# Mutating a minibinder against an EcoRII-type endonuclease domain

The target is a Pseudomonadota protein containing the C-terminal domain of the type II restriction endonuclease EcoRII.

Target sequence: MEVAANGFPELDATFLSASQHRKSRAGRSFEQHIARLLTDGNVAFEEQAVTGGRRPDFVLPSLIVLKDVKRSFDDALVLSAKTTLRERWKQIAMEKFNCTLFLATVDDRVSSDAIDDMHRQEICLVVPESLKKAKETCYKDKKNVITFRSFFDEQIVVKRPHFRSVAPTEIT

The site runs along a target helix bearing R25, F30, H33, R36 and L37. It extends to a patch from P128 to L131, a helix bearing F148, R149, F152 and D153, and a loop bearing V106, D108 and R109. The binder, 74 residues long, meets it mainly through its second and third helices.

Starting binder: SSAENRRRLLRVMRNPNAPQALLAFQEVMFDILRDILRENRGGSPGDLDRALRAYERIRRLYERRFERARAARR

Co-folded model of the target and the binder:
């Protein structure tokens, strides 16, 4: 008899919860930084939305907008946070959302070929300014690698102004 | 370096209501996080975890100071 692990919802939820809570401490902290930046900027977002089996860290401006078949490509975006990429960006690339996938990282060892492959999959890296400028990374001349400043100033404020609240009453 | 990052944090904290002050603070914290990850590459998992716990304590302390300074503005 298979023990209640497969037959009881509480046990199944326990296994799923344990798996989801195995995110690294660095990853959780990085996500909290990004959530704080989005909130401070009055940018509409949903955290950990279920989009059909995947859970991107952030959906902008909302899951409802992301799933709207009538929207344009730039009306929504997905933002994921990975402190170290390795090959994990490939899993993100497998689910298409009809929008640009933004991938925030502090990884300084991403190869030029991986960045070019990400570009082909419409993935834009978001990195600290120090890494974008660094000689030892491959980021400086890549069009699909931007800074956090450019993400907020250009990709949100200029390109997607409808993501922002007009009058933020929670922020003073 | 640790001294350089401390100086950068103090500079940001002098002007917490400046435009994009939170982004400036978080850019310093991202650099610290990257340095921790780089310095512990290939090291013991326990040493990395201790460094990350210290990082989180410093981050939360400075975030609270940042929030208090912004709330005190009139």
């Amino acid at each position: 008899m298979e023990v209640a692990a497969n037959g009881f919802p509480e046990l199944d939820a326990t296994f799923l919860s344990a798996s989801q809570h195995r995110k690294s401490r660095a990853g959780r902290s990085f996500e909290q930084h990004i959530a704080r930046l989005l909130t401070d900027g009055n940018v509409a977002f949903e955290e950990q939305a279920v989009t059909g089996g995947r859970r991107p860290d952030f959906v902008l401006p909302s899951l409802i907008v992301l799933k709207d078949v009538k929207r344009s490509f730039d009306d929504a975006l997905v933002l994921s946070a990975k402190t170290t990429l390795r090959e994990r960006w490939k899993q993100i690339a497998m689910e298409k959302f009809n929008c640009t996938l933004f991938l925030a990282t502090v990884d300084d060892r991403v190869s030029s070929d991986a960045i070019d492959d990400m570009h082909r999959q419409e993935i834009c890296l978001v990195v600290p300014e120090s890494l974008k400028k660094a000689k030892e990374t491959c980021y400086k001349d890549k069009k699909n690698v931007i800074t956090f400043r450019s993400f907020f100033d250009e990709q949100i404020v200029v390109k997607r102004p409808h993501f922002r609240s007009v009058a933020p009453t929670e922020i003073t | 370096s640790s001294a350089e990052n401390r100086r950068r944090l103090l500079r940001v904290m002098r002007n917490p209501n400046a435009p994009q002050a939170l982004l400036a603070f978080q850019e310093v914290m991202f650099d610290i996080l990257r340095d921790i990850l780089r310095e512990n590459r290939g090291g013991s998992p326990g040493d990395l975890d201790r460094a990350l716990r210290a990082y989180e304590r410093i981050r939360r302390l400075y975030e609270r100071r940042f929030e208090r300074a912004r709330a005190a503005r009139r």

Every structure, and every gain, loss or tie described here, is estimated by computation rather than measured. Each trial mutates the best binder so far, called the incumbent, and is compared with it. Mutations always refer to the binder.

## L37F/L52A/F66I

What follows from resizing three hydrophobic side chains? Binder L37 grazes target A26, T83 and V106, L52 rests on target R25 and A26, and F66 brushes target R36.

Predicted affinity falls steeply. The variant cannot be placed reliably on the target, so there are no new contacts to read and no single mutation to blame.

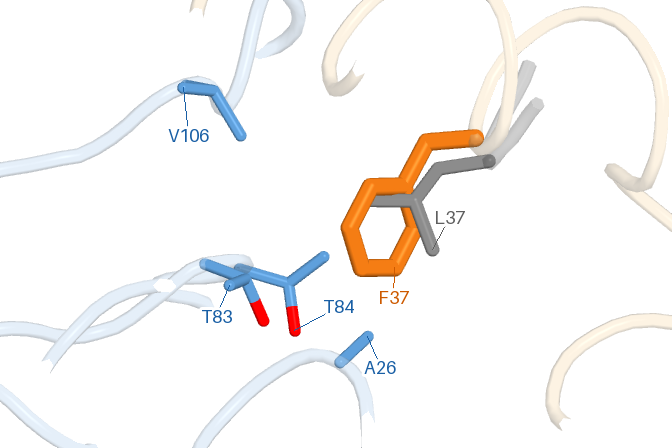
L37F near target A26, T83, T84 and V106, with the old side chain gray, the new one orange and target residues blue. Each close-up shows one of several predicted models, with close polar atoms joined by dashes; the text follows the consensus of the predictions, so the two can differ.

## D49L/R53E

How does rearranging the charges around target R25 play out? Binder D49 forms a salt bridge with it, while R53 lies against it despite their like charges.

The variant is predicted to bind much worse. L49 makes no lasting contact, and E53 touches R25 without forming a bridge. Binder E56 also loses its bridge to R25, and L52 its contact. Losing these acidic partners probably costs more than removing the repulsion saves.

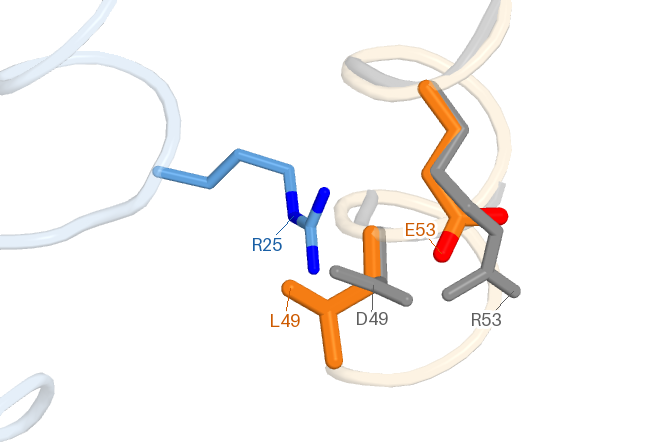
D49L and R53E beside target R25.

## E27Q/F30Y

Is there room for two chemically modest changes? Binder E27 touches target P128 and hydrogen-bonds to the backbone of E129. Binder F30 nestles among target F30, H33, L37, P128 and F148.

The pair is predicted to be very harmful, and the binder shifts. Q27 keeps the backbone bond but leaves target P128, while Y30 loses target L37. A hydroxyl may fit poorly in this largely nonpolar pocket, though neither mutation is tested alone.

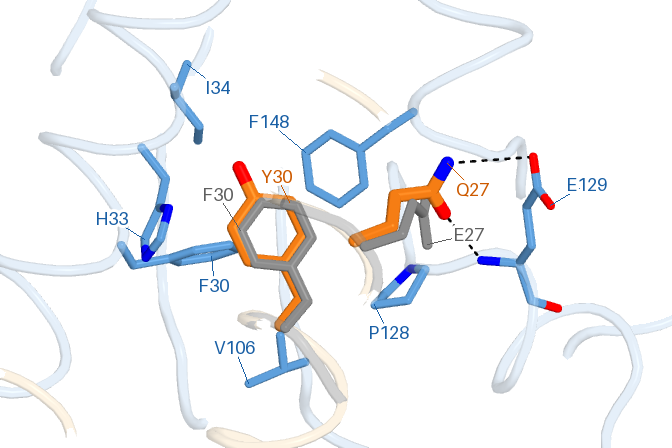
E27Q and F30Y with target F30, H33, P128, E129 and F148.

## Q26R/E27Q/E56H

What if the binding face becomes more positive? Binder Q26 hydrogen-bonds to target H33 and touches L37, E27 meets target P128 and E129, and E56 bridges to target R25.

This variant scores far below the incumbent, and no dependable binding mode emerges. Removing acids and adding arginine plausibly suits an arginine-bearing target helix badly, but there are no contacts to confirm that.

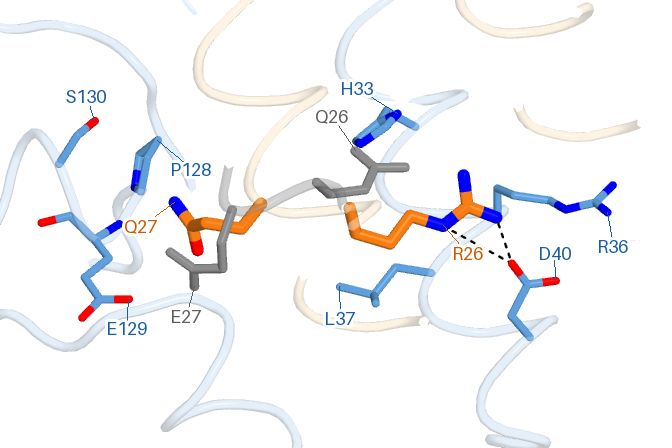
Q26R and E27Q near target H33, R36, L37, P128 and E129.

## L23E/R38F/E63P

What do an acid, an aromatic ring and a proline do together? Binder L23 leans on target L37, F148 and R149. R38 only skims target D108, and E63 skims target H33 and R36.

Predicted affinity is far lower, and the binder docks differently. F38 now lies against target L37, F148, R149 and F152, while E23 and P63 have no stable partners. Proline may disrupt the third helix, and the new ring may favor the other arrangement; their effects cannot be separated.

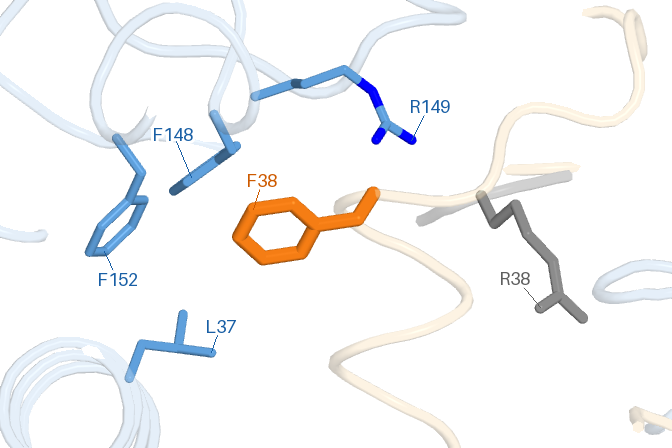
R38F by target L37, F148, R149 and F152, with the old binder laid onto the new pose.

## I58Q

Does a polar replacement matter at binder I58, which has no regular contact with the target?

The mutation is predicted to be helpful, and the variant becomes the incumbent. Q58 makes no regular contact either, so the interface does not explain the gain.

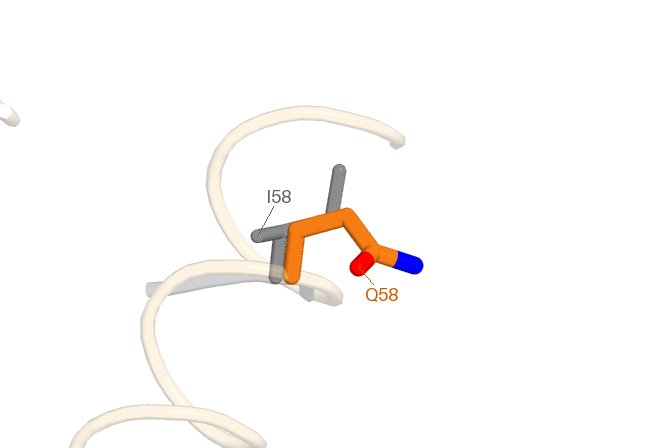
I58Q, with no target residue near enough to draw.

## L33N/R41Y/R59L

What happens when a leucine turns polar and two arginines turn neutral? Binder L33 touches target F30. R41 bridges to target D108 and lies against R109, while R59 hydrogen-bonds to target S29 and Q32 and touches H33.

Predicted affinity drops sharply, and the binder's placement becomes uncertain. Giving up nonpolar packing, a salt bridge and hydrogen bonds at once may be too much, but the individual costs are unknown.

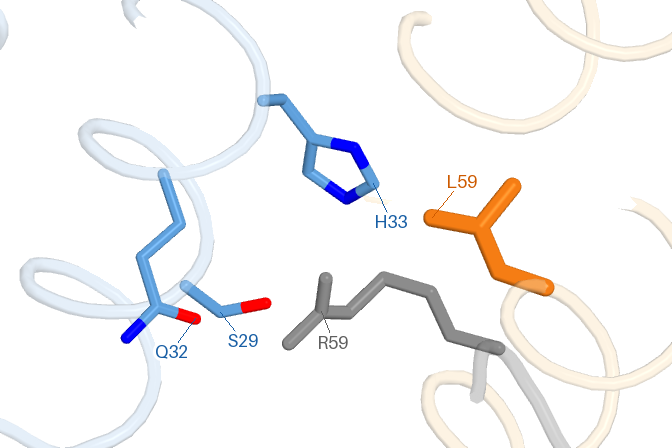
R59L near target S29, Q32 and H33, with the variant laid onto the earlier pose.

## R65Y

What does tyrosine do in place of binder R65, which has no persistent partner on the target?

The variant is predicted to bind worse. Y65 finds no partner either, yet the binder shifts. The effect is presumably indirect, since no contact at this position accounts for it.

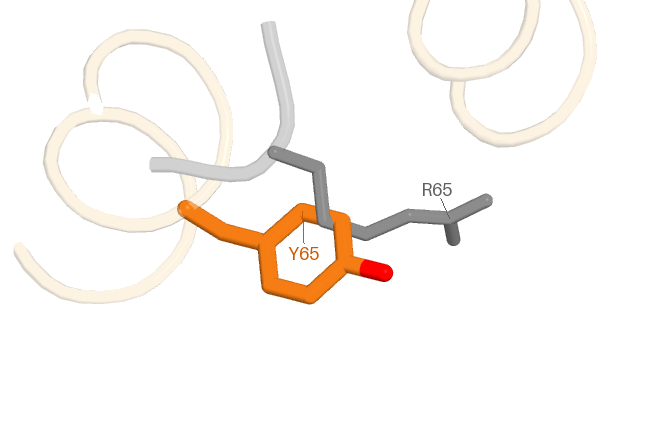
R65Y, with no target residue within drawing range.

## E56K

How does a lone charge reversal fare? Binder E56 lies against target R25 and forms a salt bridge with it.

It scores below the incumbent. K56 puts a positive charge close to target R25, replacing attraction with repulsion. Because this mutation stands alone, it is good evidence that the predictions favor an acid here.

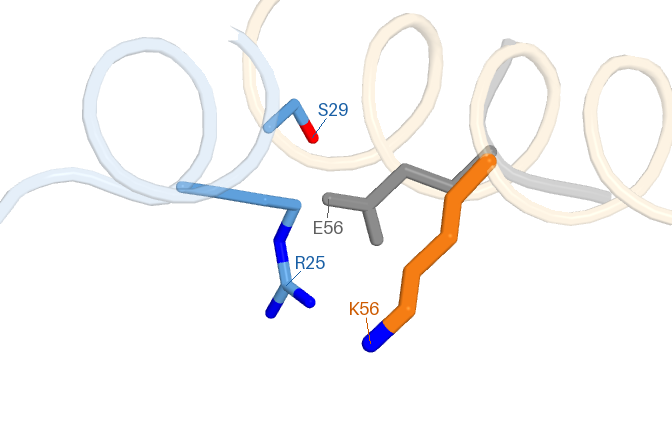
E56K beside target R25 and S29.

## R34Y/L52F/R59K

What comes of two new rings and a shorter basic side chain? Binder R34 hydrogen-bonds to target S130 and touches L131, L52 rests on target R25 and A26, and R59 bonds to target S29 and Q32.

Predicted affinity is lower. Y34 gains target V106 and a hydrogen bond to D108, and F52 reaches target S29. However, the bond to target S130 disappears, K59 retains only its contact with target H33, and binder R38 loses a bridge to target D108. The extra packing apparently fails to repay the polar losses.

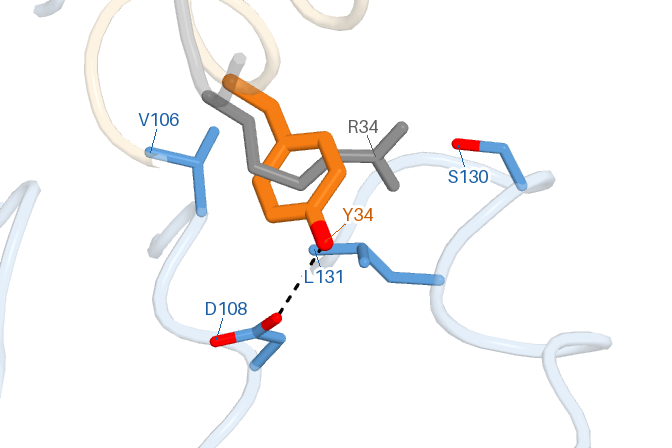
R34Y among target V106, D108, S130 and L131.

## R38L/D49S/Y55R

How does the binder respond to replacing three polar contacts? R38 bridges to target D108 in the incumbent, D49 bridges to target R25, and Y55 hydrogen-bonds to target H33.

The combination is predicted to be severely harmful, leaving no trustworthy model of the complex. As in the D49L variant, target R25 is deprived of an acid, but the other mutations could also be responsible.

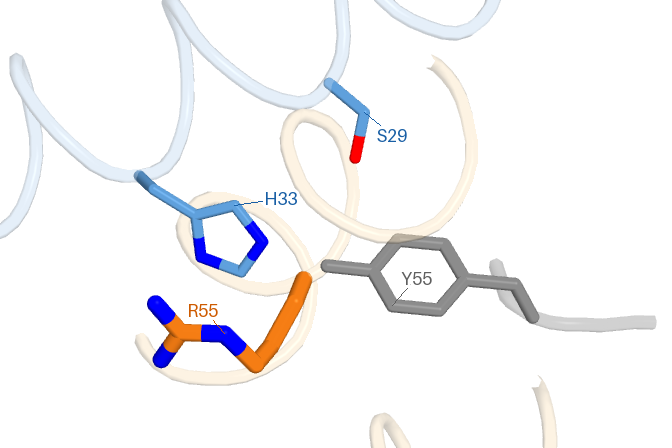
Y55R near target S29 and H33, with the variant laid onto the earlier pose.

## Q26Y/L52E/R59E

What about a ring and two acids facing the target's long helix? Binder Q26 bonds to target H33 and touches L37, L52 meets target R25 and A26, and R59 bonds to target S29 and Q32.

Predicted affinity rises, and all three mutations carry forward. Y26 lies against target H33 and L37 and hydrogen-bonds to R36. E52 keeps target A26 and E59 keeps target H33, though neither forms a salt bridge. The ring's reach and the added negative charge near target arginines may both contribute. R59's hydrogen bonds evidently are dispensable in this combination.

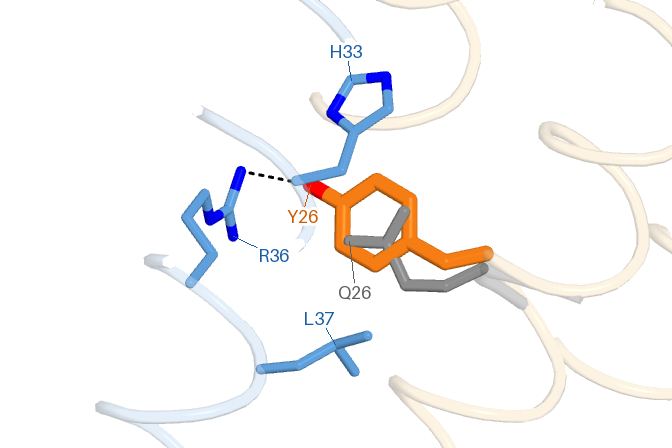
Q26Y with target H33, R36 and L37.

## N40L

Does a hydrophobic side chain make a difference at binder N40, which has no consistent target contact?

The variant scores below the incumbent. L40 gains no contact, the binder shifts, and its R70 comes close to the like-charged target R36. That repulsion may contribute, although why the binder moves is unclear.

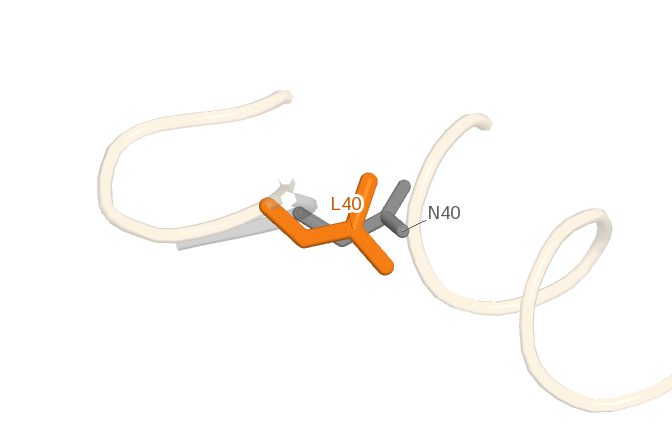
N40L, with no target residue close enough to show.

## R34I/Y55I

What if isoleucine replaces two hydrogen-bonding residues? Binder R34 bonds to target S130 and touches L131, while Y55 bonds to target H33.

The pair is predicted to be harmless, with no clear gain, so the incumbent stays. I34 settles against target V106, P128 and L131, while I55 loses touch with the target. New nonpolar packing may offset the missing hydrogen bonds.

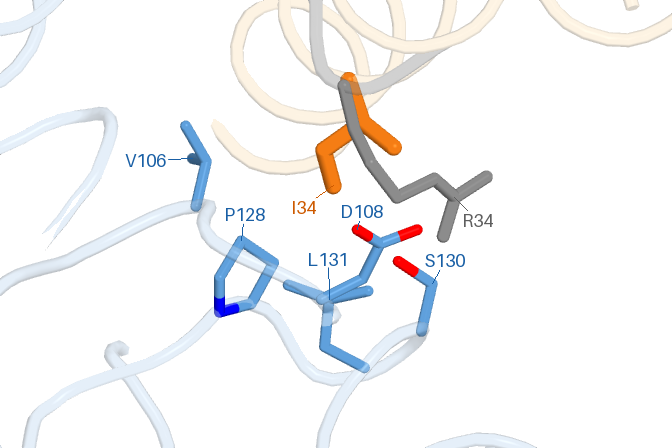
R34I among target V106, D108, P128, S130 and L131.

## L33T

What does a smaller, more polar residue do at binder L33, which now rests against target V106?

Predicted affinity is about the same, and the mutation is not kept. T33 only grazes target A26, T83 and V106. Elsewhere, binder M29 and E52 gain contacts while Q20, Y26 and E67 lose some, and these changes may balance out.

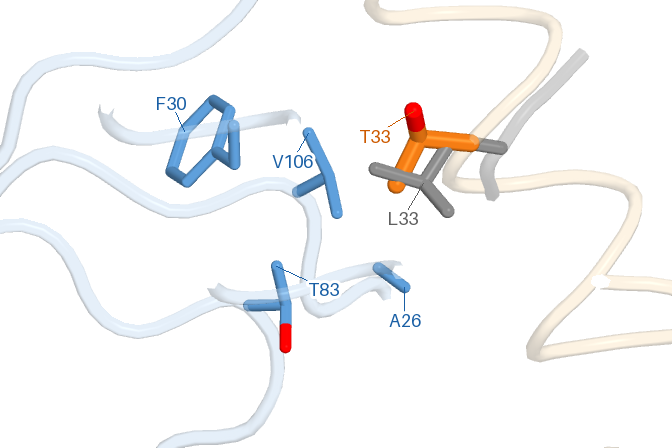
L33T near target A26, F30, T83 and V106.

## L23E/A24D

How do neighboring acids fare early in the second helix? Binder L23 leans on target L37, F148 and R149, while A24 has no lasting contact.

The variant is predicted to bind better and becomes the incumbent. D24 forms a salt bridge with target R149, and E23 lies against target R149, F152 and the like-charged D153. The bridge is a plausible source of the gain, though it is not isolated. L23E also appeared in the much poorer L23E/R38F/E63P variant, a reminder that a group's result does not judge each member.

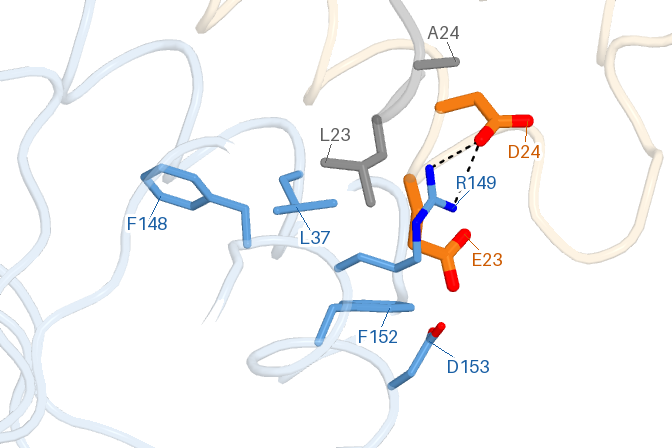
L23E and A24D near target L37, F148, R149, F152 and D153.

## The resulting binder

The best design carries L23E/A24D/Q26Y/L52E/I58Q/R59E. It is predicted to bind far better than the starting binder, with a confidently modelled interface.

Final binder: SSAENRRRLLRVMRNPNAPQALEDFYEVMFDILRDILRENRGGSPGDLDRAERAYERQERLYERRFERARAARR

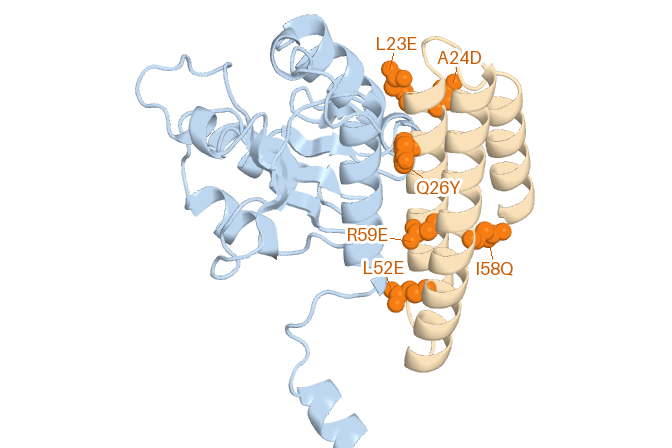
The whole final complex, with the target pale blue, the binder pale orange and the side chains changed from the start as orange spheres.

## What this target wants from a binder

The predictions favor a nonpolar center. Binder F30 sits among target F30, H33, I34, P128 and F148, with Y26 against target H33, R36 and L37, and L22 against target L37 and F152.

Around that center, they favor acids facing target arginines: binder D49 and E56 at R25, D24 at R149, and E63 at R36. E56 has the most direct support. Binder E52 and E59 add hydrogen bonds along the target's long helix, while D31 and R34 bond to target S130. Charge matching is local, since binder R41 pairs with target D108.

Binder position 33 tolerates threonine, and positions 34 and 55 together tolerate isoleucine. Away from the contacts, the predictions prefer Q58, N40 and R65 to the alternatives tried.

They disfavor stripping acids from around target R25 or putting lysine at binder position 56. Tyrosine at binder position 30 and proline within the third helix also deserve caution, though both appear only alongside other mutations.